Q: How does a binder grip a largely helical surface where charged glutamates and polar glutamines sit among nonpolar side chains? That is the problem on an HTH hxlR-type domain-containing protein from Hymenobacter.

The target sequence is: MTNSDLTSCAQTMHALRHALLVVNGKWKLQIIVALQTGTRHFRGLERSVPGISTKVLAKELKELEAHQFIVRTVSPGPPVVVDYQLLPYARSLDPVIEVLEAWGLQHQQRLDSLSGLPTHVRLP

The starting nanobody is: QLQLVESGGGLVQAGGSLRLSCTASGSTGLMGWFRQGPGKEREFVAVITSTGAFQYYVDSVKGRFTISRDNAKNTLYLQMNSLKSEDTAVYYCAARSLRLGPAEYWGKGTRVTVSS

The two are predicted to dock like this:
Amino acid sequence: MTNSDLTSCAQTMHALRHALLVVNGKWKLQIIVALQTGTRHFRGLERSVPGISTKVLAKELKELEAHQFIVRTVSPGPPVVVDYQLLPYARSLDPVIEVLEAWGLQHQQRLDSLSGLPTHVRLP
Amino acid sequence: QLQLVESGGGLVQAGGSLRLSCTASGSTGLMGWFRQGPGKEREFVAVITSTGAFQYYVDSVKGRFTISRDNAKNTLYLQMNSLKSEDTAVYYCAARSLRLGPAEYWGKGTRVTVSS
Repeated sequence: MTNSDLTSCAQTMHALRHALLVVNGKWKLQIIVALQTGTRHFRGLERSVPGISTKVLAKELKELEAHQFIVRTVSPGPPVVVDYQLLPYARSLDPVIEVLEAWGLQHQQRLDSLSGLPTHVRLP
Repeated sequence: QLQLVESGGGLVQAGGSLRLSCTASGSTGLMGWFRQGPGKEREFVAVITSTGAFQYYVDSVKGRFTISRDNAKNTLYLQMNSLKSEDTAVYYCAARSLRLGPAEYWGKGTRVTVSS
């Protein structure tokens, strides 16, 4: 590998690492999609993201806020209302989410076609 | 409420071709084709992104079917070539936005019968 090849590889890995800050794990993109559909409140997000625990949802929201994809606002008064909202930059993920969904549909069909095979040939 | 209307189905001999169309009553995001053969569950056939930049197919139709869209006409197409008897099904148009869950909107379907 030449120095030029190593530099290009490092730049690719660096860019991918930045993208994975948002798409890392199975929760962040699902939370973003739930917010896009109009869900604003913690319990609504919990219902919209199947299988997520209260503790994990709170952690993921804190990370999304720290990366400035969402904002948490508190409206005073009776009752106190806490809202989560996407910041405008989060819409730059729309093409990424759409392609992942499209690819996921075909991948699900492939996995369904393999359902008759021994379990050790399926992904976990 | 978004409405999807399929057309172009019919009877065709094996090895023949058909072109299916689906007209949407408004703009859509992701669009796709599904089919349900006699006594079978509905299965995925093809999907196309909102801009048309990416298309994906079930393996059994790759190289024979082509999905495309014309966003100015809110119309989705499926060009079906080299048809086989196993392609006999009711073909459904589906559309959805970038949201969770299955396709939000479905057409009533158009029947394709491939005779041997």

A: It has to cover nonpolar surface while leaving polar groups either partnered or in water. Every structure and effect on binding here is a computed judgment from a model of the interface, not a measurement. Residues are numbered sequentially along each chain, not by an antibody scheme.

Q: What does L30N/R99H do to the nanobody?

A: Predicted affinity is about unchanged, so the starting design stays. Binder Leu30 rests against target Glu101 and Ala102, whereas Asn30 hydrogen-bonds to Glu101 and the Glu98 backbone. Binder Arg99 has no stable partner, while His99 meets target Arg91. The new contacts may only repay the lost packing.

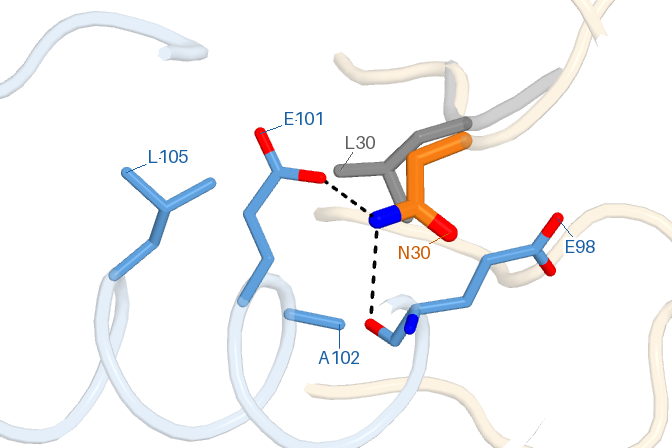
L30N is shown with the old side chain gray, the new one orange, and target Glu98, Glu101 and Ala102 blue. Only one of the repeated predictions is pictured each time, with dashes for its possible hydrogen bonds; a bond that most other predictions lack is treated as absent in the text.

Q: And S50T/R99Y?

A: Predicted affinity holds roughly level, and neither is kept. Binder Thr50 retains a hydroxyl and reproduces serine's backbone and side-chain hydrogen bonds to target Glu98. Tyr99 only grazes target Asp94 and Glu98, and added contacts elsewhere bring no clear benefit.

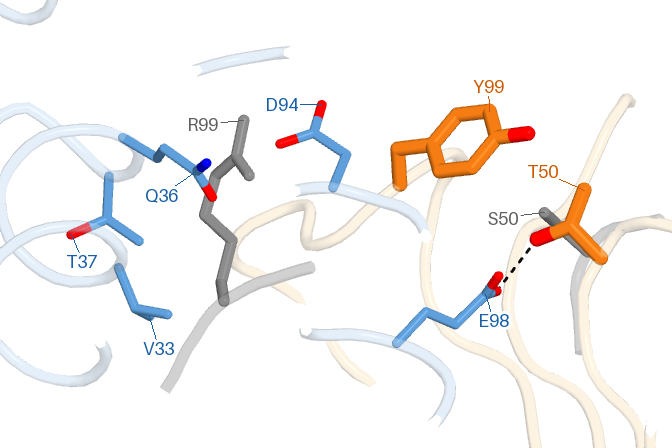
S50T/R99Y is shown with target Gln36, Asp94 and Glu98.

Q: What about F54N/R99G?

A: Predicted affinity increases, making this the best design so far. Binder Phe54 lies against target Val99, which Asn54 hardly reaches, and Gly99 brushes target Gln36 where arginine had no steady contact. The binding pose shifts. Shedding bulk may let the nanobody settle better, but neither mutation can be credited alone.

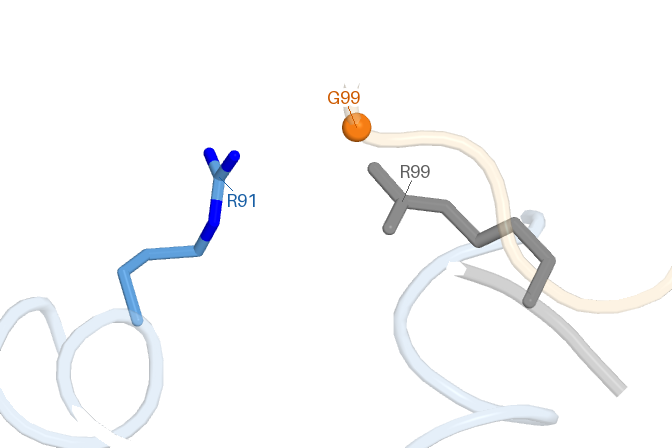
R99G is shown near target Arg91, with the old binder laid onto the new pose.

Q: Building on that, how does T49N/R96K/G101I fare?

A: Predicted affinity decreases sharply, and the set is dropped. Beforehand, binder Thr49 sits against target Glu98 and Val99, Arg96 forms a salt bridge with target Glu101, and Gly101 skims target Thr37. The variant cannot be placed reliably, so its contacts and the culprit are unknown.

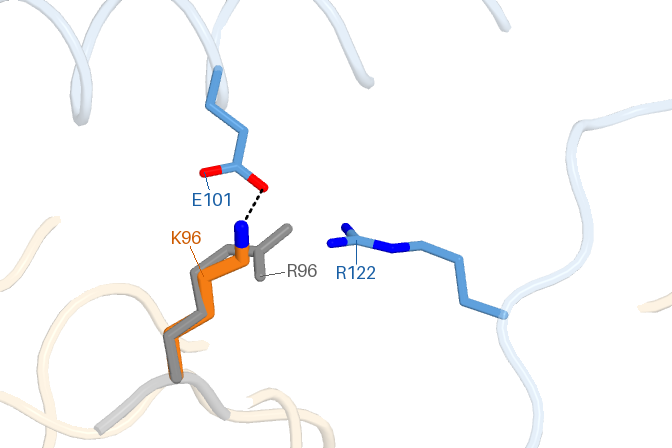
R96K is shown with target Glu101 and Arg122.

Q: What happens with S50I/Y56K?

A: There is a large decrease in predicted affinity, with no dependable binding arrangement. Isoleucine lacks the hydroxyl that binder Ser50 offers target Glu98. Lysine replaces the Tyr56 ring, which covers target Ala102, Trp103 and Gln106, with a flexible charged chain. Either loss could matter.

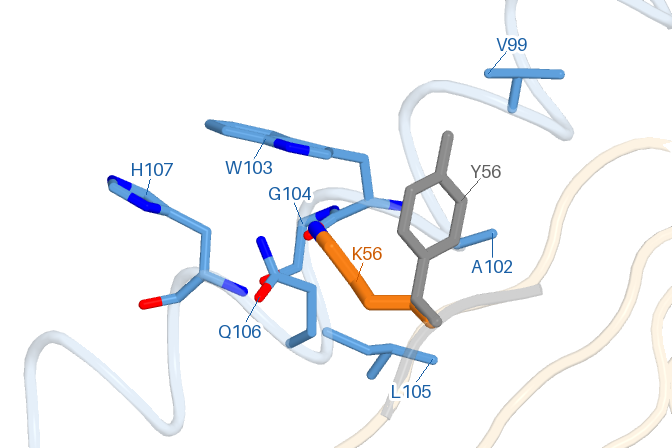
Y56K is laid onto the earlier design's pose beside target Ala102, Trp103 and Gln106.

Q: And T49V/Y56D?

A: Predicted affinity again decreases steeply, and the complex is too uncertain to read. Valine keeps the shape of binder Thr49 without its hydroxyl, while aspartate would put a short, charged group where the ring meets target Ala102 and Trp103. That mismatch is plausible but not isolated.

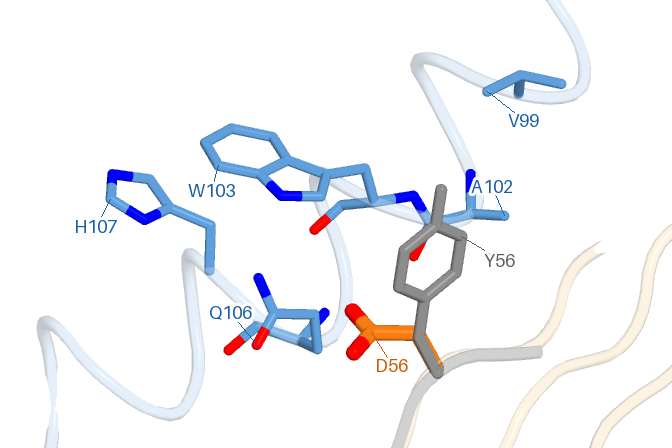
Y56D is laid onto the earlier design's pose beside target Val99, Ala102 and Trp103.

Q: What does R96K/S97D give?

A: It makes little difference to predicted affinity and is not adopted. Binder Lys96 preserves arginine's salt bridge to target Glu101 and also touches Pro124, suggesting that either positive side chain can serve. Binder position 97 has no stable contact before or after.

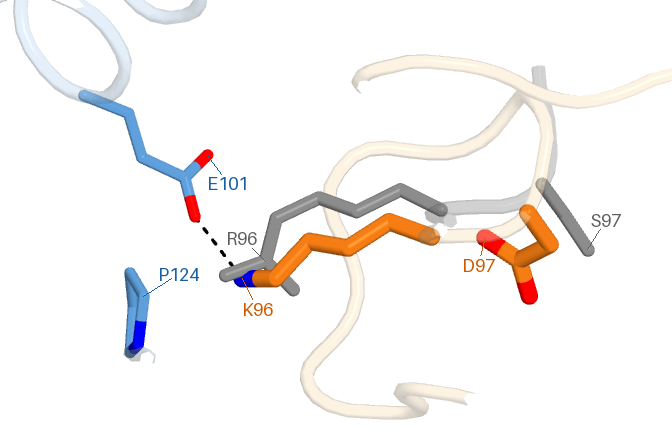
R96K/S97D is shown with target Glu101 and Pro124.

Q: How about V47W/Y56Q/G101T?

A: Predicted affinity decreases greatly, and no trustworthy pose emerges. Binder Val47 fits against target Ala102 and Leu105, where tryptophan may be too large. Glutamine also removes the Tyr56 ring, and threonine adds bulk near target Thr37, so several causes are possible.

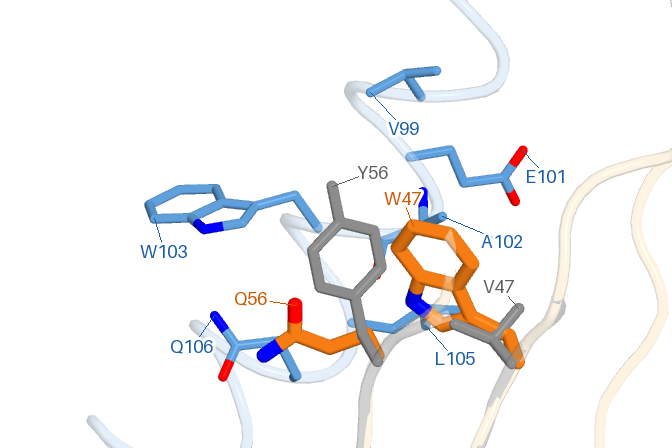
V47W/Y56Q is laid onto the earlier design's pose beside target Ala102, Trp103 and Leu105.

Q: And L30I/Y56V?

A: This round brings a large decrease in predicted affinity, leaving the binder's placement unresolved. Binder Leu30 nestles against target Glu98, Glu101 and Ala102, with a backbone hydrogen bond to Glu98. Isoleucine branches closer to the backbone and may fit differently, while valine probably cannot span the surface Tyr56 covers.

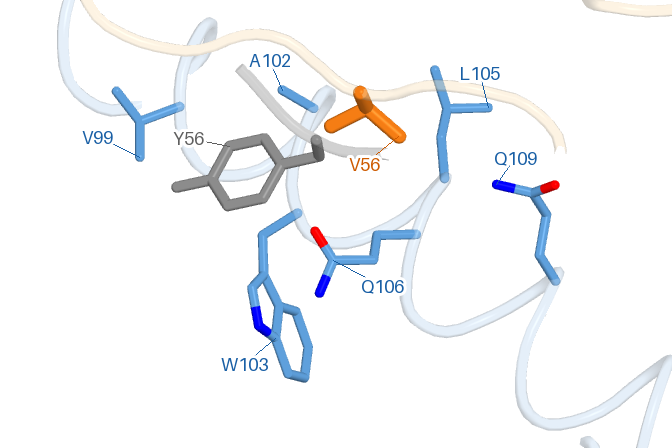
Y56V is shown with target Ala102, Trp103 and Gln106.

Q: What comes of G99R/L100G/E104Q?

A: Predicted affinity stays about the same, so the F54N/R99G design stands. Binder Gly99's faint touch on target Gln36 disappears, and positions 100 and 104 have no steady contact in either form. Restoring Arg99 carries no evident cost in this combination.

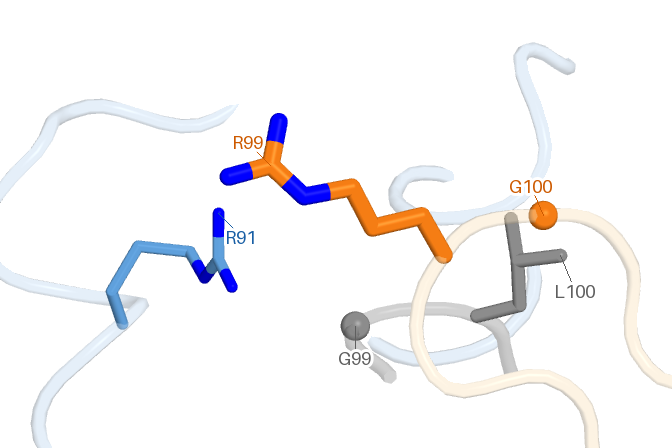
G99R/L100G is shown with target Arg91.

Q: What about S97P/L100G?

A: Predicted affinity increases, and both mutations carry forward. Binder Pro97, like the serine, has no steady contact, and Gly100 only skims target Gln36 and Thr37, where leucine had no stable partner. Their neighbours gain backbone hydrogen bonds, Gly99 to target Arg91 and Gly101 to target Gln36, although Arg96 loses its packing against target Glu101. Proline's rigidity and glycine's freedom may together reshape the loop.

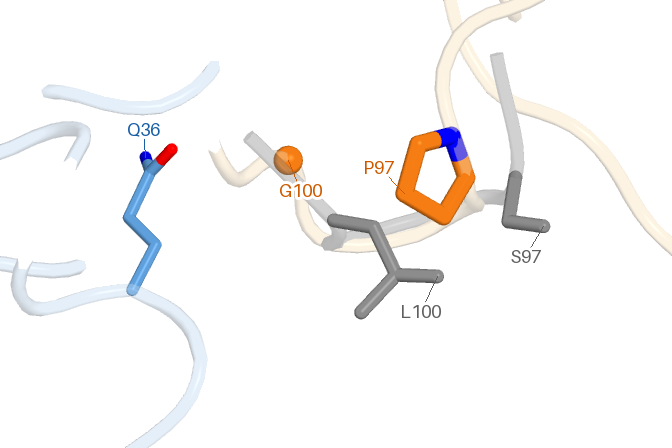
S97P/L100G is shown with target Gln36.

Q: From there, what does R96K/L98K do?

A: It decreases predicted affinity and is set aside. Binder Lys96 keeps the salt bridge to target Glu101 and adds packing, while neither leucine nor lysine at 98 engages the target steadily. Binder Phe44 gains contact with target Gln109. These contacts do not explain the decrease.

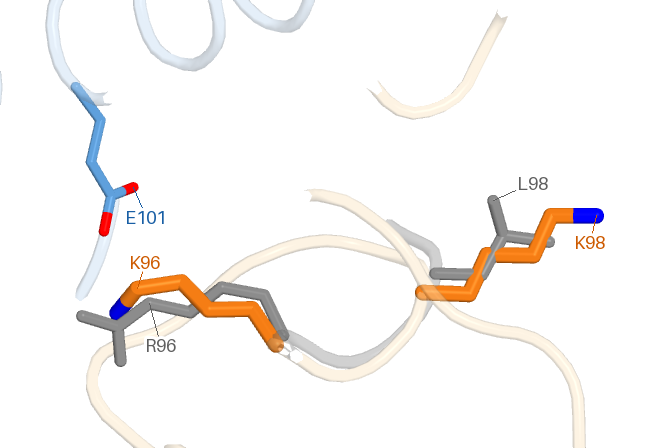
R96K/L98K is shown with target Glu101.

Q: And R96K/L98K/E104S?

A: Predicted affinity increases, and this becomes the best design so far. The lysines behave as in the previous round, so E104S makes the difference in this background. Binder Glu104 has no stable contact, and Ser104 just brushes target Pro124. Removing a negative charge may ease the approach to an acidic helix, though the earlier set containing E104Q shows no gain.

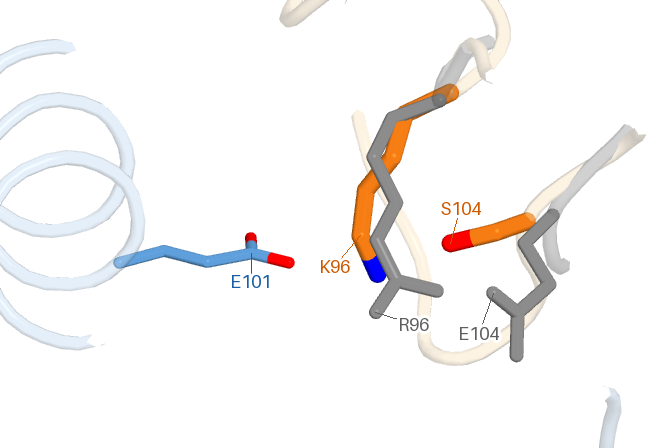
R96K/E104S is shown with target Glu101.

Q: How does L30R/S50K compare with that design?

A: Predicted affinity decreases heavily, with no credible docked structure. Positive charges might seem suited to target Glu98 and Glu101, but they replace binder Leu30's close packing and Ser50's hydroxyl. Fit probably matters more here than opposite charge alone.

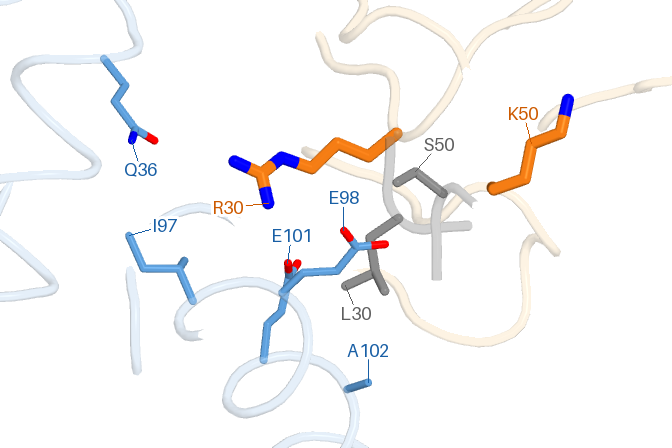
L30R/S50K is shown with target Glu98, Glu101 and Ala102.

Q: What happens with L30V/K96Y/G101N?

A: The decrease in predicted affinity is large. Binder Val30 loses leucine's contact with target Ala102 and the backbone bond to Glu98. Tyr96 lies against target Glu101 and Leu105 but cannot form lysine's salt bridge. With Asn101 present, the loop's bonds to target Gln36 and Arg91 are also gone. Any of these losses could contribute.

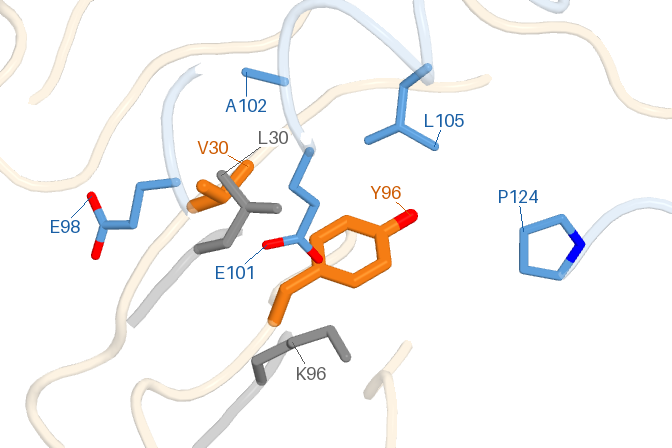
L30V/K96Y is shown with target Glu98, Glu101, Ala102 and Leu105.

Q: And L30N/Y56W/G100M?

A: Predicted affinity decreases sharply. Binder Asn30 again trades leucine's packing for hydrogen bonds, Trp56 keeps tyrosine's partners and adds target Val99, and Met100 reaches target Gln36 and Ile97. However, hydrogen bonds to target Gln36, Arg91 and Gln109 vanish. The added packing and a new salt bridge from binder Asp59 to target Arg110 apparently cannot compensate.

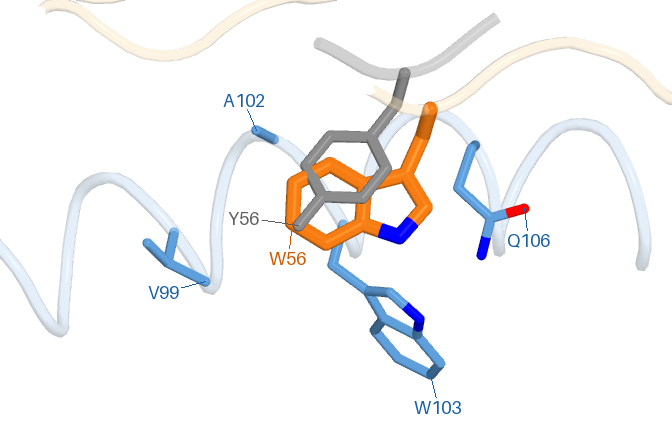
Y56W is shown with target Val99, Ala102, Trp103 and Gln106.

Q: What does G101R/A103T do?

A: Predicted affinity decreases, so neither is kept. Binder Arg101 leans on target Thr37 in place of glycine's backbone bond to Gln36, and position 103 remains without a steady partner. Binder Leu30 and Lys96 also lose some packing, suggesting that the loop change disturbs the wider fit.

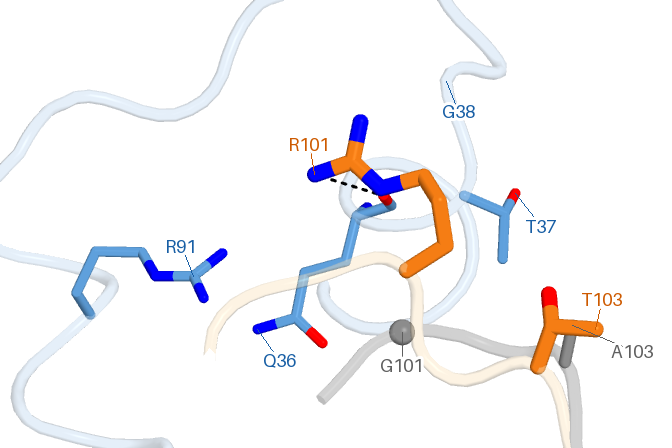
G101R/A103T is shown near target Gln36, Thr37 and Arg91, with the old binder laid onto the new pose.

Q: Which design comes out best overall?

A: The one carrying F54N/R96K/S97P/L98K/R99G/L100G/E104S. Its predicted affinity is far higher than at the start, though confidence in its modelled interface is only moderate.

Its sequence is: QLQLVESGGGLVQAGGSLRLSCTASGSTGLMGWFRQGPGKEREFVAVITSTGANQYYVDSVKGRFTISRDNAKNTLYLQMNSLKSEDTAVYYCAAKPKGGGPASYWGKGTRVTVSS

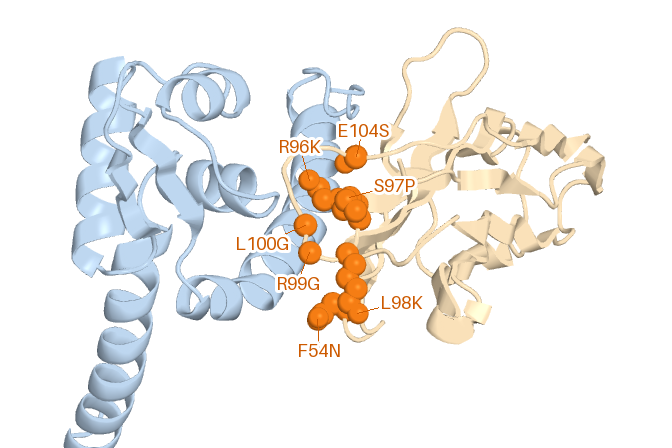
The final complex is shown with the target pale blue, the binder pale orange, and side chains that differ from the start as orange spheres.

Q: So what does this target want from a binder?

A: The predictions favor close packing along the target helix from Glu98 to Gln109, supplied by binder Leu30, Phe44, Val47, Thr49, Tyr56 and Val58. They favor a small hydroxyl side chain at binder position 50 for target Glu98, and lysine or arginine at 96 for target Glu101. They also favor a binder loop with Pro97 and glycines at 99 to 101, making backbone bonds to target Arg91 and Gln36, and serine over glutamate at binder position 104.

They argue against bulk at binder positions 47 and 101, long charged side chains at 30 and 50, and replacing Tyr56, although each warning rests on combined mutations. Extra contacts alone do not ensure higher predicted affinity, especially when existing hydrogen bonds are lost.